Scientist: The starting design is a minibinder of 89 residues: QSSELRELFMERLDEFRALLRELDRLIEEKKEIEEEEDGESEEEEEIIRIIERKIKFLIKILERYKDEIYELFDAIIDDFDRRQKARRR

Its target is an ArnR1-like winged helix-turn-helix domain-containing protein from Archaeoglobus: MRKSRMEIIFEILKNVEDGIGAKTRLMYASNLDWRNFSRYISFLEEEGFVVCSGDSYKLTEKGKLLLQKMREVAELFSSQAALKI

Predicted starting complex, target first:
Amino acid sequence: MRKSRMEIIFEILKNVEDGIGAKTRLMYASNLDWRNFSRYISFLEEEGFVVCSGDSYKLTEKGKLLLQKMREVAELFSSQAALKI
Amino acid sequence: QSSELRELFMERLDEFRALLRELDRLIEEKKEIEEEEDGESEEEEEIIRIIERKIKFLIKILERYKDEIYELFDAIIDDFDRRQKARRR
């Protein structure tokens, strides 16, 4: 099953939050090839969700907020939350 | 254009969060009624069924919000991709 682009971005942001900010390591952790990684990381940087300092990416305040909100959407649809209702 | 998409995307995320809070409130209300010592009356069973219907309806609303949120995000990325292709020409 192919991941949506929102899910791909969510995984990148989680990896950056976890301290995986070096470009090559982040690409590997996100299971992306270089071409796709370059597109998504450029999108994230242009939109102001991440910044690059030296060779390492970090979340901006805007990126932290986006990640928090995306996490809320993902958590609702876990099978266990739905089953309790 | 582009700012409208981002504003709508963020608005839908905020609305989603507000609806999640209402869902949590309904779930808590149901638990409180279920835990009462008199909790086997037919009146209480009817109230619980009403709350369960509200919860199911709210979940369907939240599913539609998720779908729209994902679509808006895709549109934002499509706009970015179009701008990147234009720069390569």

How does the design sit?

Colleague: Every structure and outcome here is computed, with nothing measured in a lab. The binder's first helix lies along the target's L66, K69, E72, V73 and L76. Its second runs from the target's I85 and F77, past M6 and R5, to F43 and E46. The contacts are largely hydrophobic, with salt bridges alongside.

Scientist: In the model, does L62G tighten or loosen the complex?

Colleague: It loosens it. The binder's L62 rests against the target's L76, and glycine has no side chain to fill that space. Nearby binder contacts with the target's V73 and F77 also disappear. Lost packing and glycine's poor fit in helices are both plausible causes.

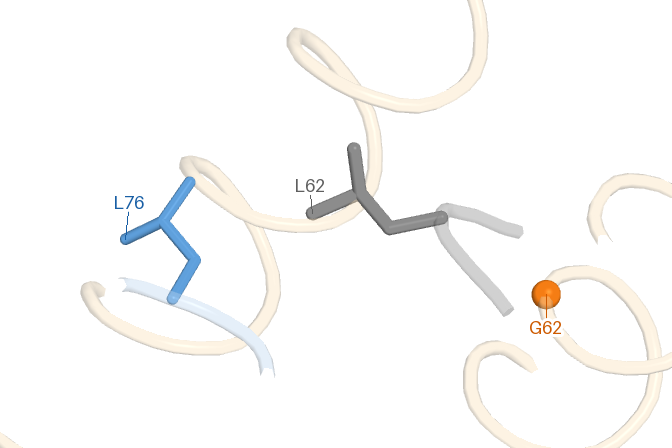
L62G beside the target's L76, with the old side chain in gray, the new in orange and target residues in blue. Each close-up shows one of several predicted models, with close polar atoms joined by dashes; a bond that most other predictions lack is treated as absent in the text.

Scientist: Would the D14E mutant bind more weakly or more strongly than the starting design?

Colleague: Probably neither; the predictions are roughly equal. Both acids form a salt bridge with the target's K69, so this spot seems to tolerate either length.

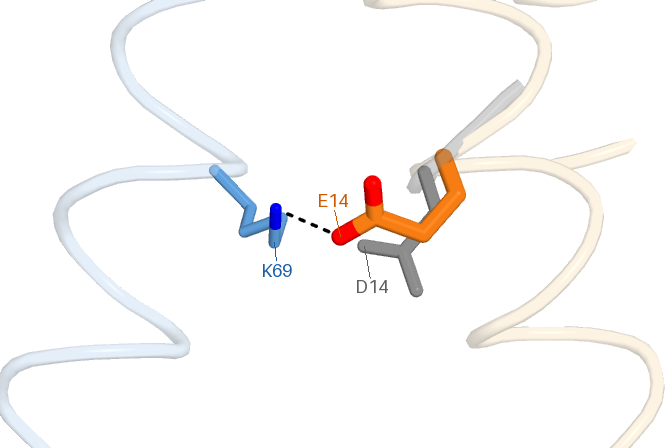
D14E with the target's K69.

Scientist: Does Y70W strengthen or weaken the predicted complex?

Colleague: It weakens it. Tyrosine sits against the target's S4 and M6. Tryptophan keeps M6, hydrogen-bonds to S4 and reaches V73, but the binder's F73 loses the target's R5, and its R17 comes close to the target's similarly charged K69. The larger ring may shift how the helices settle.

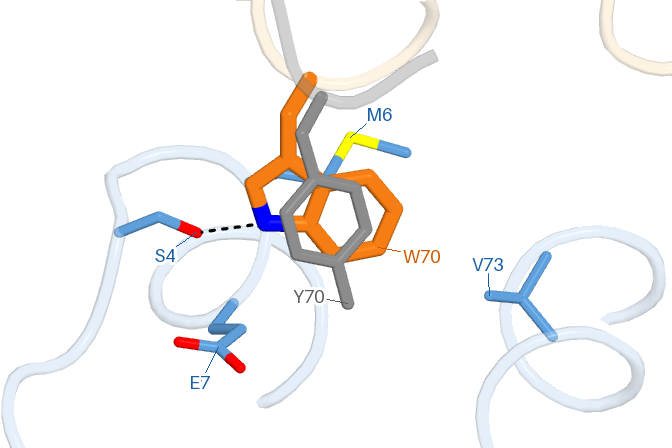
Y70W among the target's S4, M6, E7 and V73.

Scientist: For predicted binding, is F73M an upgrade or a downgrade?

Colleague: An upgrade, and now the best design so far. Phenylalanine touches the target's R5, M6, I9 and F43. Methionine gives up R5 but keeps the hydrophobic partners, and the binder's I77 now reaches I9 too. A flexible chain probably fits this patch better than a rigid ring.

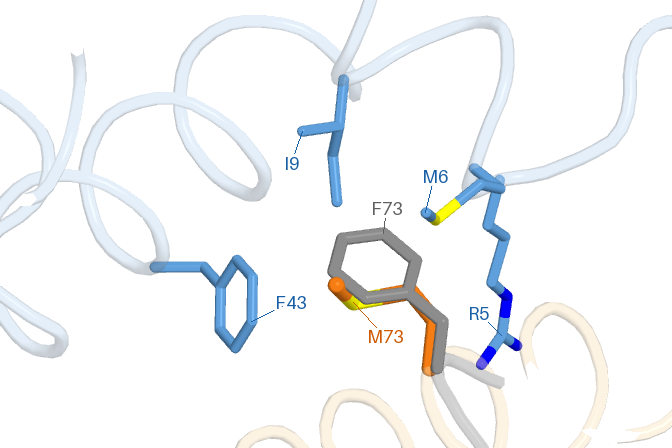
F73M with the target's R5, M6, I9 and F43.

Scientist: Consider D81N on that design. Does it raise, lower or preserve predicted binding?

Colleague: It preserves it. Aspartate only grazes the target's R5 and R39, and neutral asparagine makes no lasting contact. The charge appears to contribute little here.

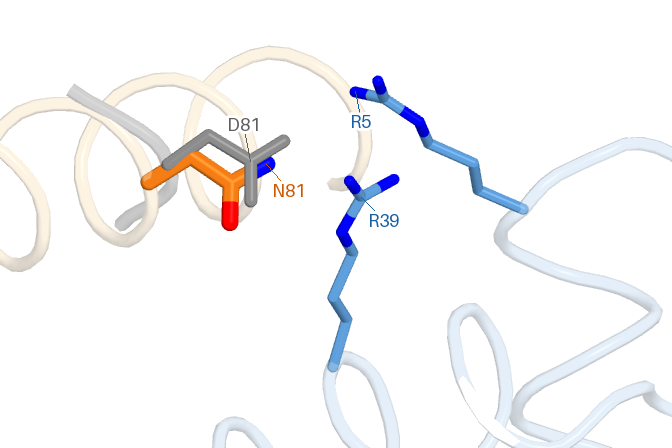
D81N near the target's R5 and R39.

Scientist: Does F80W make the modelled complex tighter or looser?

Colleague: Neither. Phenylalanine lies against the target's S42, F43 and E46. Tryptophan keeps S42 and F43, reaches R39 and donates a hydrogen bond to E46. However, the binder's R83 loses its salt bridge to E46, and its M73 leaves the target's I9, so gains and losses may cancel.

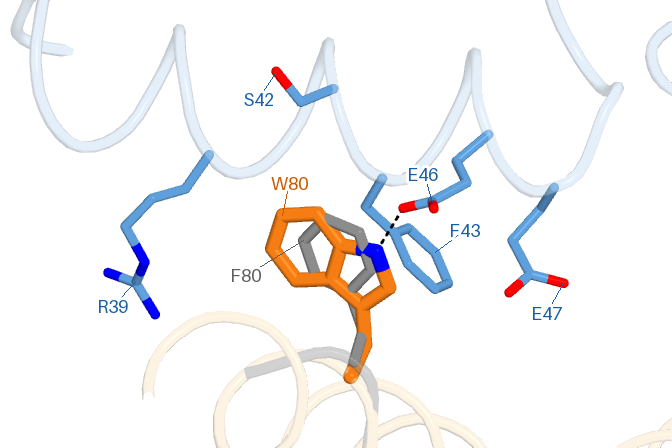
F80W with the target's R39, S42, F43, E46 and E47.

Scientist: Would the M10W mutant be expected to bind more weakly or more strongly?

Colleague: More strongly, most likely. In the best design so far, methionine just brushes the target's K69. Tryptophan spreads over the target's F49, K62, L65, L66 and K69. Its broad ring presumably buries hydrophobic surface that methionine leaves open, including the carbon stems of the lysines. M10W is carried forward with F73M.

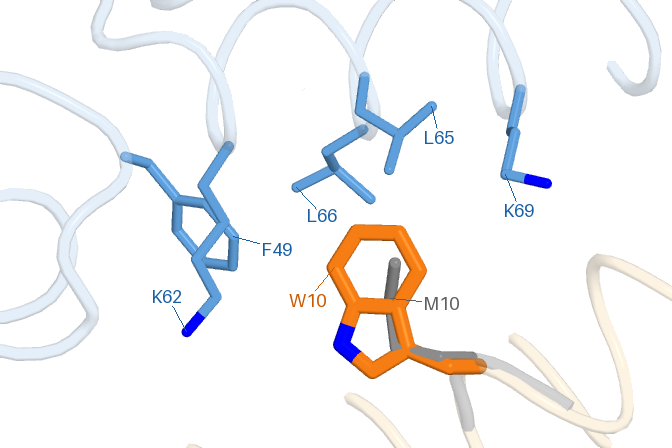
M10W against the target's F49, K62, L65, L66 and K69.

Scientist: Does L23F strengthen or weaken the complex in the model?

Colleague: It does neither. Leucine has only a glancing contact with the target's L76, while phenylalanine settles against it. That closer contact brings no clear benefit, perhaps because the binder's F16, L20 and L62 already cover L76.

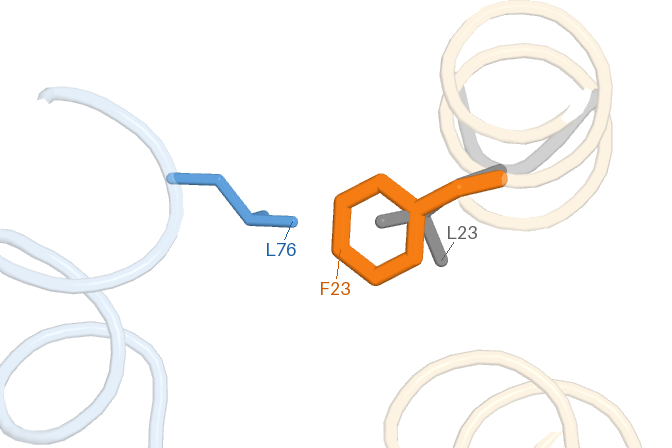
L23F next to the target's L76.

Scientist: Is D74Q+I77E+Q84H a predicted upgrade or downgrade?

Colleague: A downgrade. The binder's D74 holds the target's R5 through a salt bridge and a hydrogen bond to its backbone; glutamine merely leans on it. Glutamate at 77 forms its own bridge to R5 and touches the target's Y40, but loses I9 and puts a charge beside F43. Histidine at 84 gains a hydrogen bond to the target's E46, while the binder's R83 and R87 lose salt bridges. Charge on a hydrophobic patch could be costly, though the mutations' effects can't be separated.

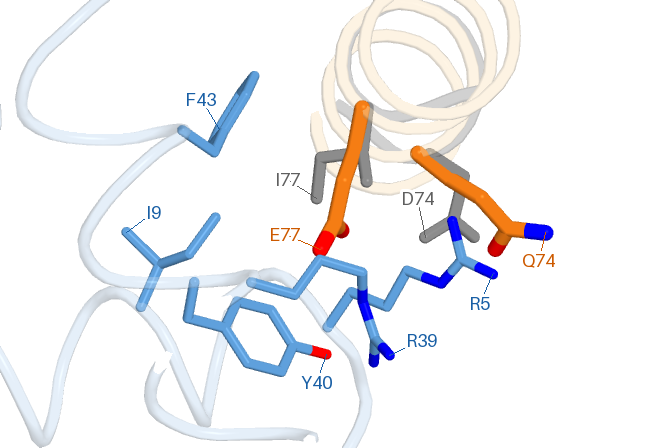
I77E and D74Q with the target's R5, I9, R39, Y40 and F43.

Scientist: Take I27M. Is computed binding raised, lowered or preserved?

Colleague: Preserved. Isoleucine skims the target's I85, and methionine skims both L83 and I85. The binder's K56 also picks up I85, but these peripheral contacts seem too light to matter.

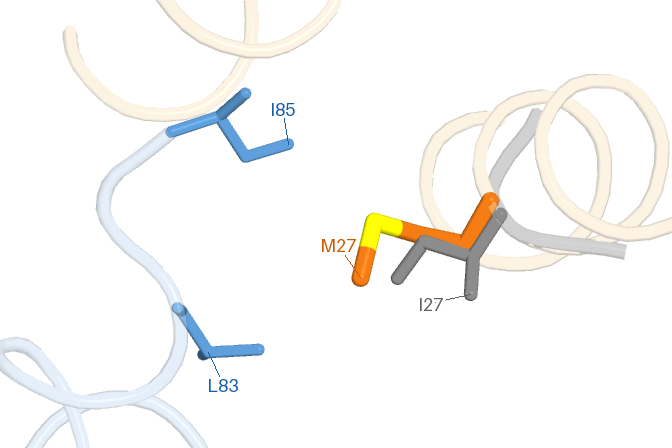
I27M near the target's L83 and I85.

Scientist: With W10 now present, does F80W tighten or loosen the modelled complex?

Colleague: Neither; it is essentially unchanged. Tryptophan retains phenylalanine's contacts with the target's S42 and F43 and hydrogen-bonds to E46, while the binder's R83 loses its bridges to the target's E46 and E47. It looks like an even exchange.

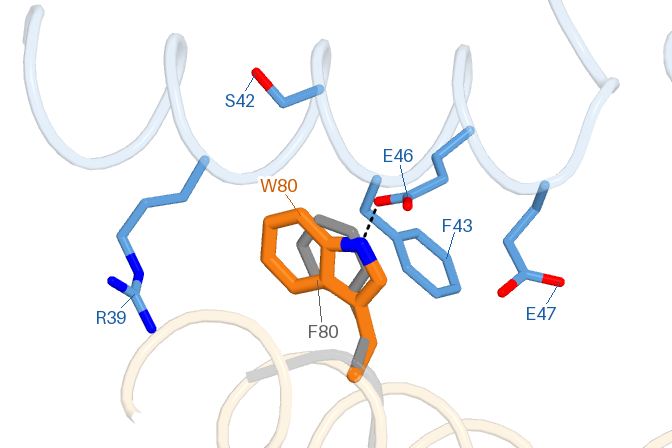
F80W beside the target's R39, S42, F43, E46 and E47.

Scientist: Would R17S+I59Y+I77V bind more weakly or more strongly than the best design so far?

Colleague: More strongly, by the prediction, so all three mutations are kept. The binder's R17 bridges to the target's E72 but sits near the positive K69. Serine hydrogen-bonds to both, without that repulsion. At 59, isoleucine touches only the target's I85, whereas tyrosine also covers L76 and F77. Valine at 77 keeps the target's R5 and F43 but releases I9, and the binder's D74 loses its bridge to R5. Charge relief and wider hydrophobic cover are plausible explanations, but no mutation can take the credit alone.

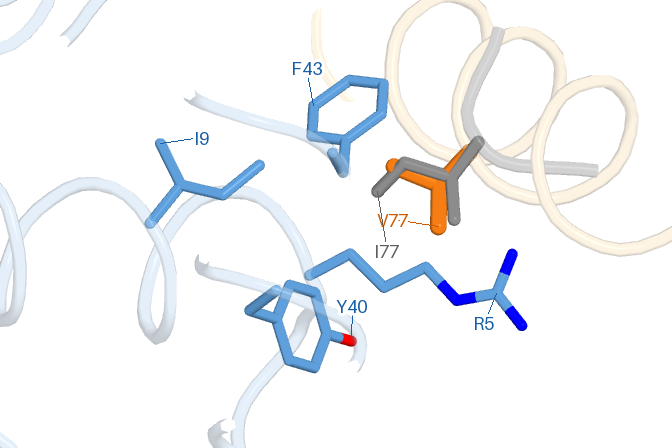
I77V with the target's R5, I9, Y40 and F43.

Scientist: Does L23F+E52R+K56L strengthen or weaken the computed complex?

Colleague: Neither. Phenylalanine at 23 firms up leucine's faint contacts with the target's L76 and I85. The binder's E52 and K56 have no stable partners on the target; arginine at 52 grazes I85, and leucine at 56 rests on it. More packing around this end of the target apparently adds little.

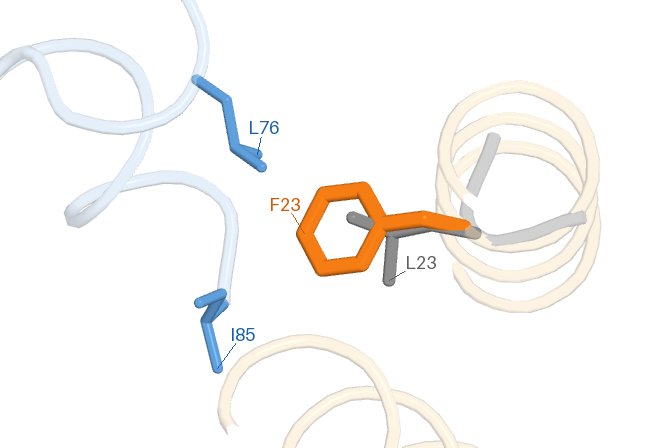
L23F with the target's L76 and I85.

Scientist: For modelled binding, is F16W+Y70F+F80N an upgrade or a downgrade?

Colleague: A downgrade. Tryptophan at 16 meets the target's V73, L76 and F77, as phenylalanine does, but the binder's Y59 loses F77. Without its hydroxyl, the ring at 70 leaves the target's S4 for E7 and M70, keeping M6. Asparagine at 80 retains the target's F43 but loses S42 and E46. Losing that aromatic cover may hurt, though any of the three could be responsible.

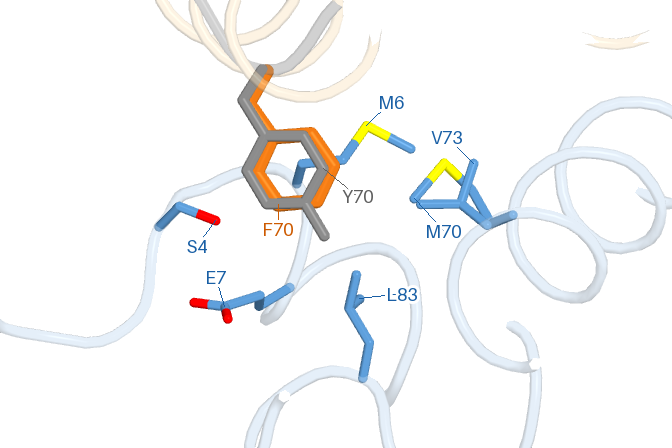
Y70F among the target's S4, M6, E7, M70, V73 and L83.

Scientist: Consider F80W alongside S17, Y59 and V77. Does it raise, lower or preserve predicted binding?

Colleague: It preserves it. Tryptophan keeps phenylalanine's partners on the target, S42, F43 and E46, adding R39 and a hydrogen bond to E46. Again the binder's R83 loses its bridge to E46. Either ring seems to serve, so F80 stays.

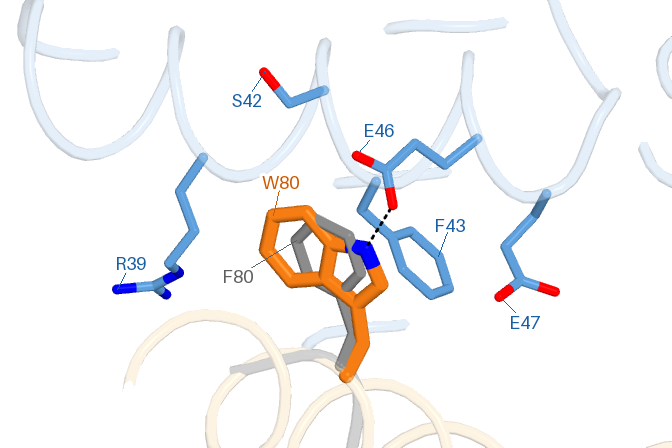
F80W shown with the target's R39, S42, F43, E46 and E47.

Scientist: In the model, does R83E tighten or loosen the complex?

Colleague: Neither. Arginine pairs with the target's E46, whereas glutamate has no steady partner. Since even reversing the charge is tolerated, that bridge is probably worth little. This also suggests that its loss alone doesn't explain why F80W brings no gain.

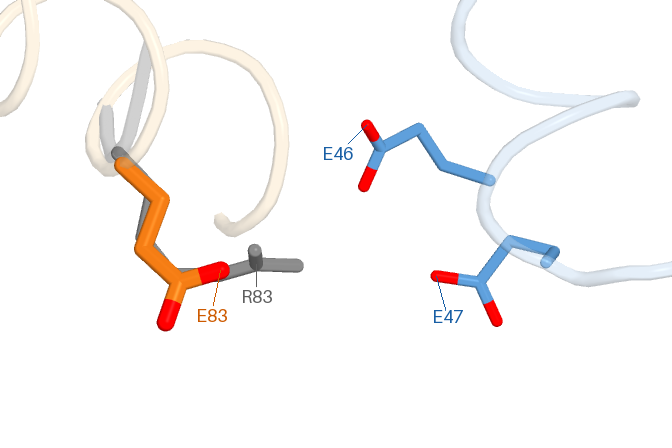
R83E near the target's E46 and E47.

Scientist: Would F16L+V77A+D81Q be predicted to bind more weakly or more strongly?

Colleague: Far more weakly. Leucine at 16 keeps the target's V73 but loses L76 and F77, and the binder's Y59 and E63 also come away from F77. Alanine at 77 still touches the target's R5 and F43, with less bulk than valine. Glutamine at 81 drops aspartate's salt bridge to the target's R39. Uncovering F77 is a likely contributor, but the three changes are confounded.

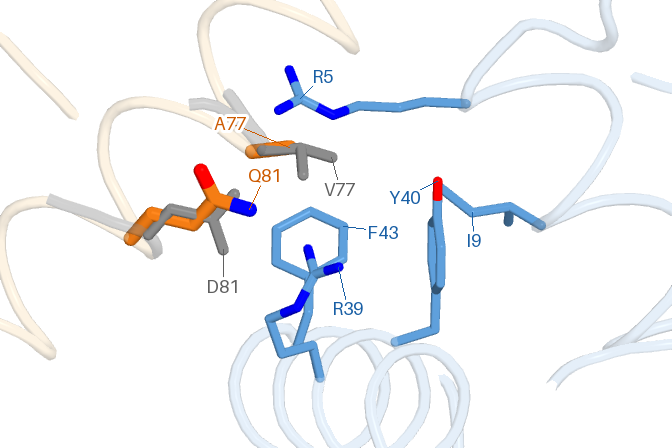
V77A and D81Q with the target's R5, I9, R39, Y40 and F43.

Scientist: Which design is best overall?

Colleague: The one carrying M10W+R17S+I59Y+F73M+I77V. Its interface is modelled with confidence, and it is predicted to bind far better than the starting design: QSSELRELFWERLDEFSALLRELDRLIEEKKEIEEEEDGESEEEEEIIRIIERKIKFLYKILERYKDEIYELMDAIVDDFDRRQKARRR

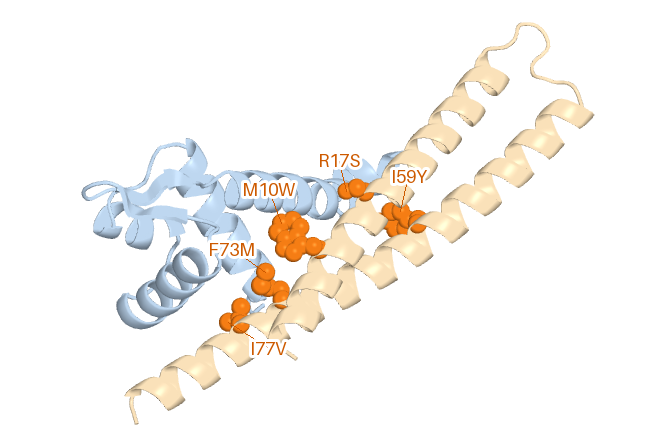
The whole final complex, with the target in pale blue, the binder in pale orange and side chains that differ from the start as orange spheres.

Scientist: What does this target want from a binder?

Colleague: The predictions favor well-fitted hydrophobic side chains. The clearest cases are tryptophan at binder position 10, over the target's F49, L65 and L66, and flexible methionine at 73, against the target's M6, I9 and F43. They also favor keeping the binder's L62 on the target's L76, and tyrosine rather than tryptophan at 70.

Combined mutants give more tentative support to binder F16 and Y59 over the target's L76 and F77, a small polar residue at 17 beside the target's K69 and E72, and D74 facing the target's R5. They likewise point to a branched hydrophobic residue at 77 and an aromatic ring at 80, both against the target's F43. Either acid works at binder position 14.

In the model, extra packing near the target's I85 alone earns little, and the charges at binder positions 81 and 83 look dispensable where changed singly. Avoid glycine at 62, and be wary of shrinking or charging the side chains that cover the target's hydrophobic patches.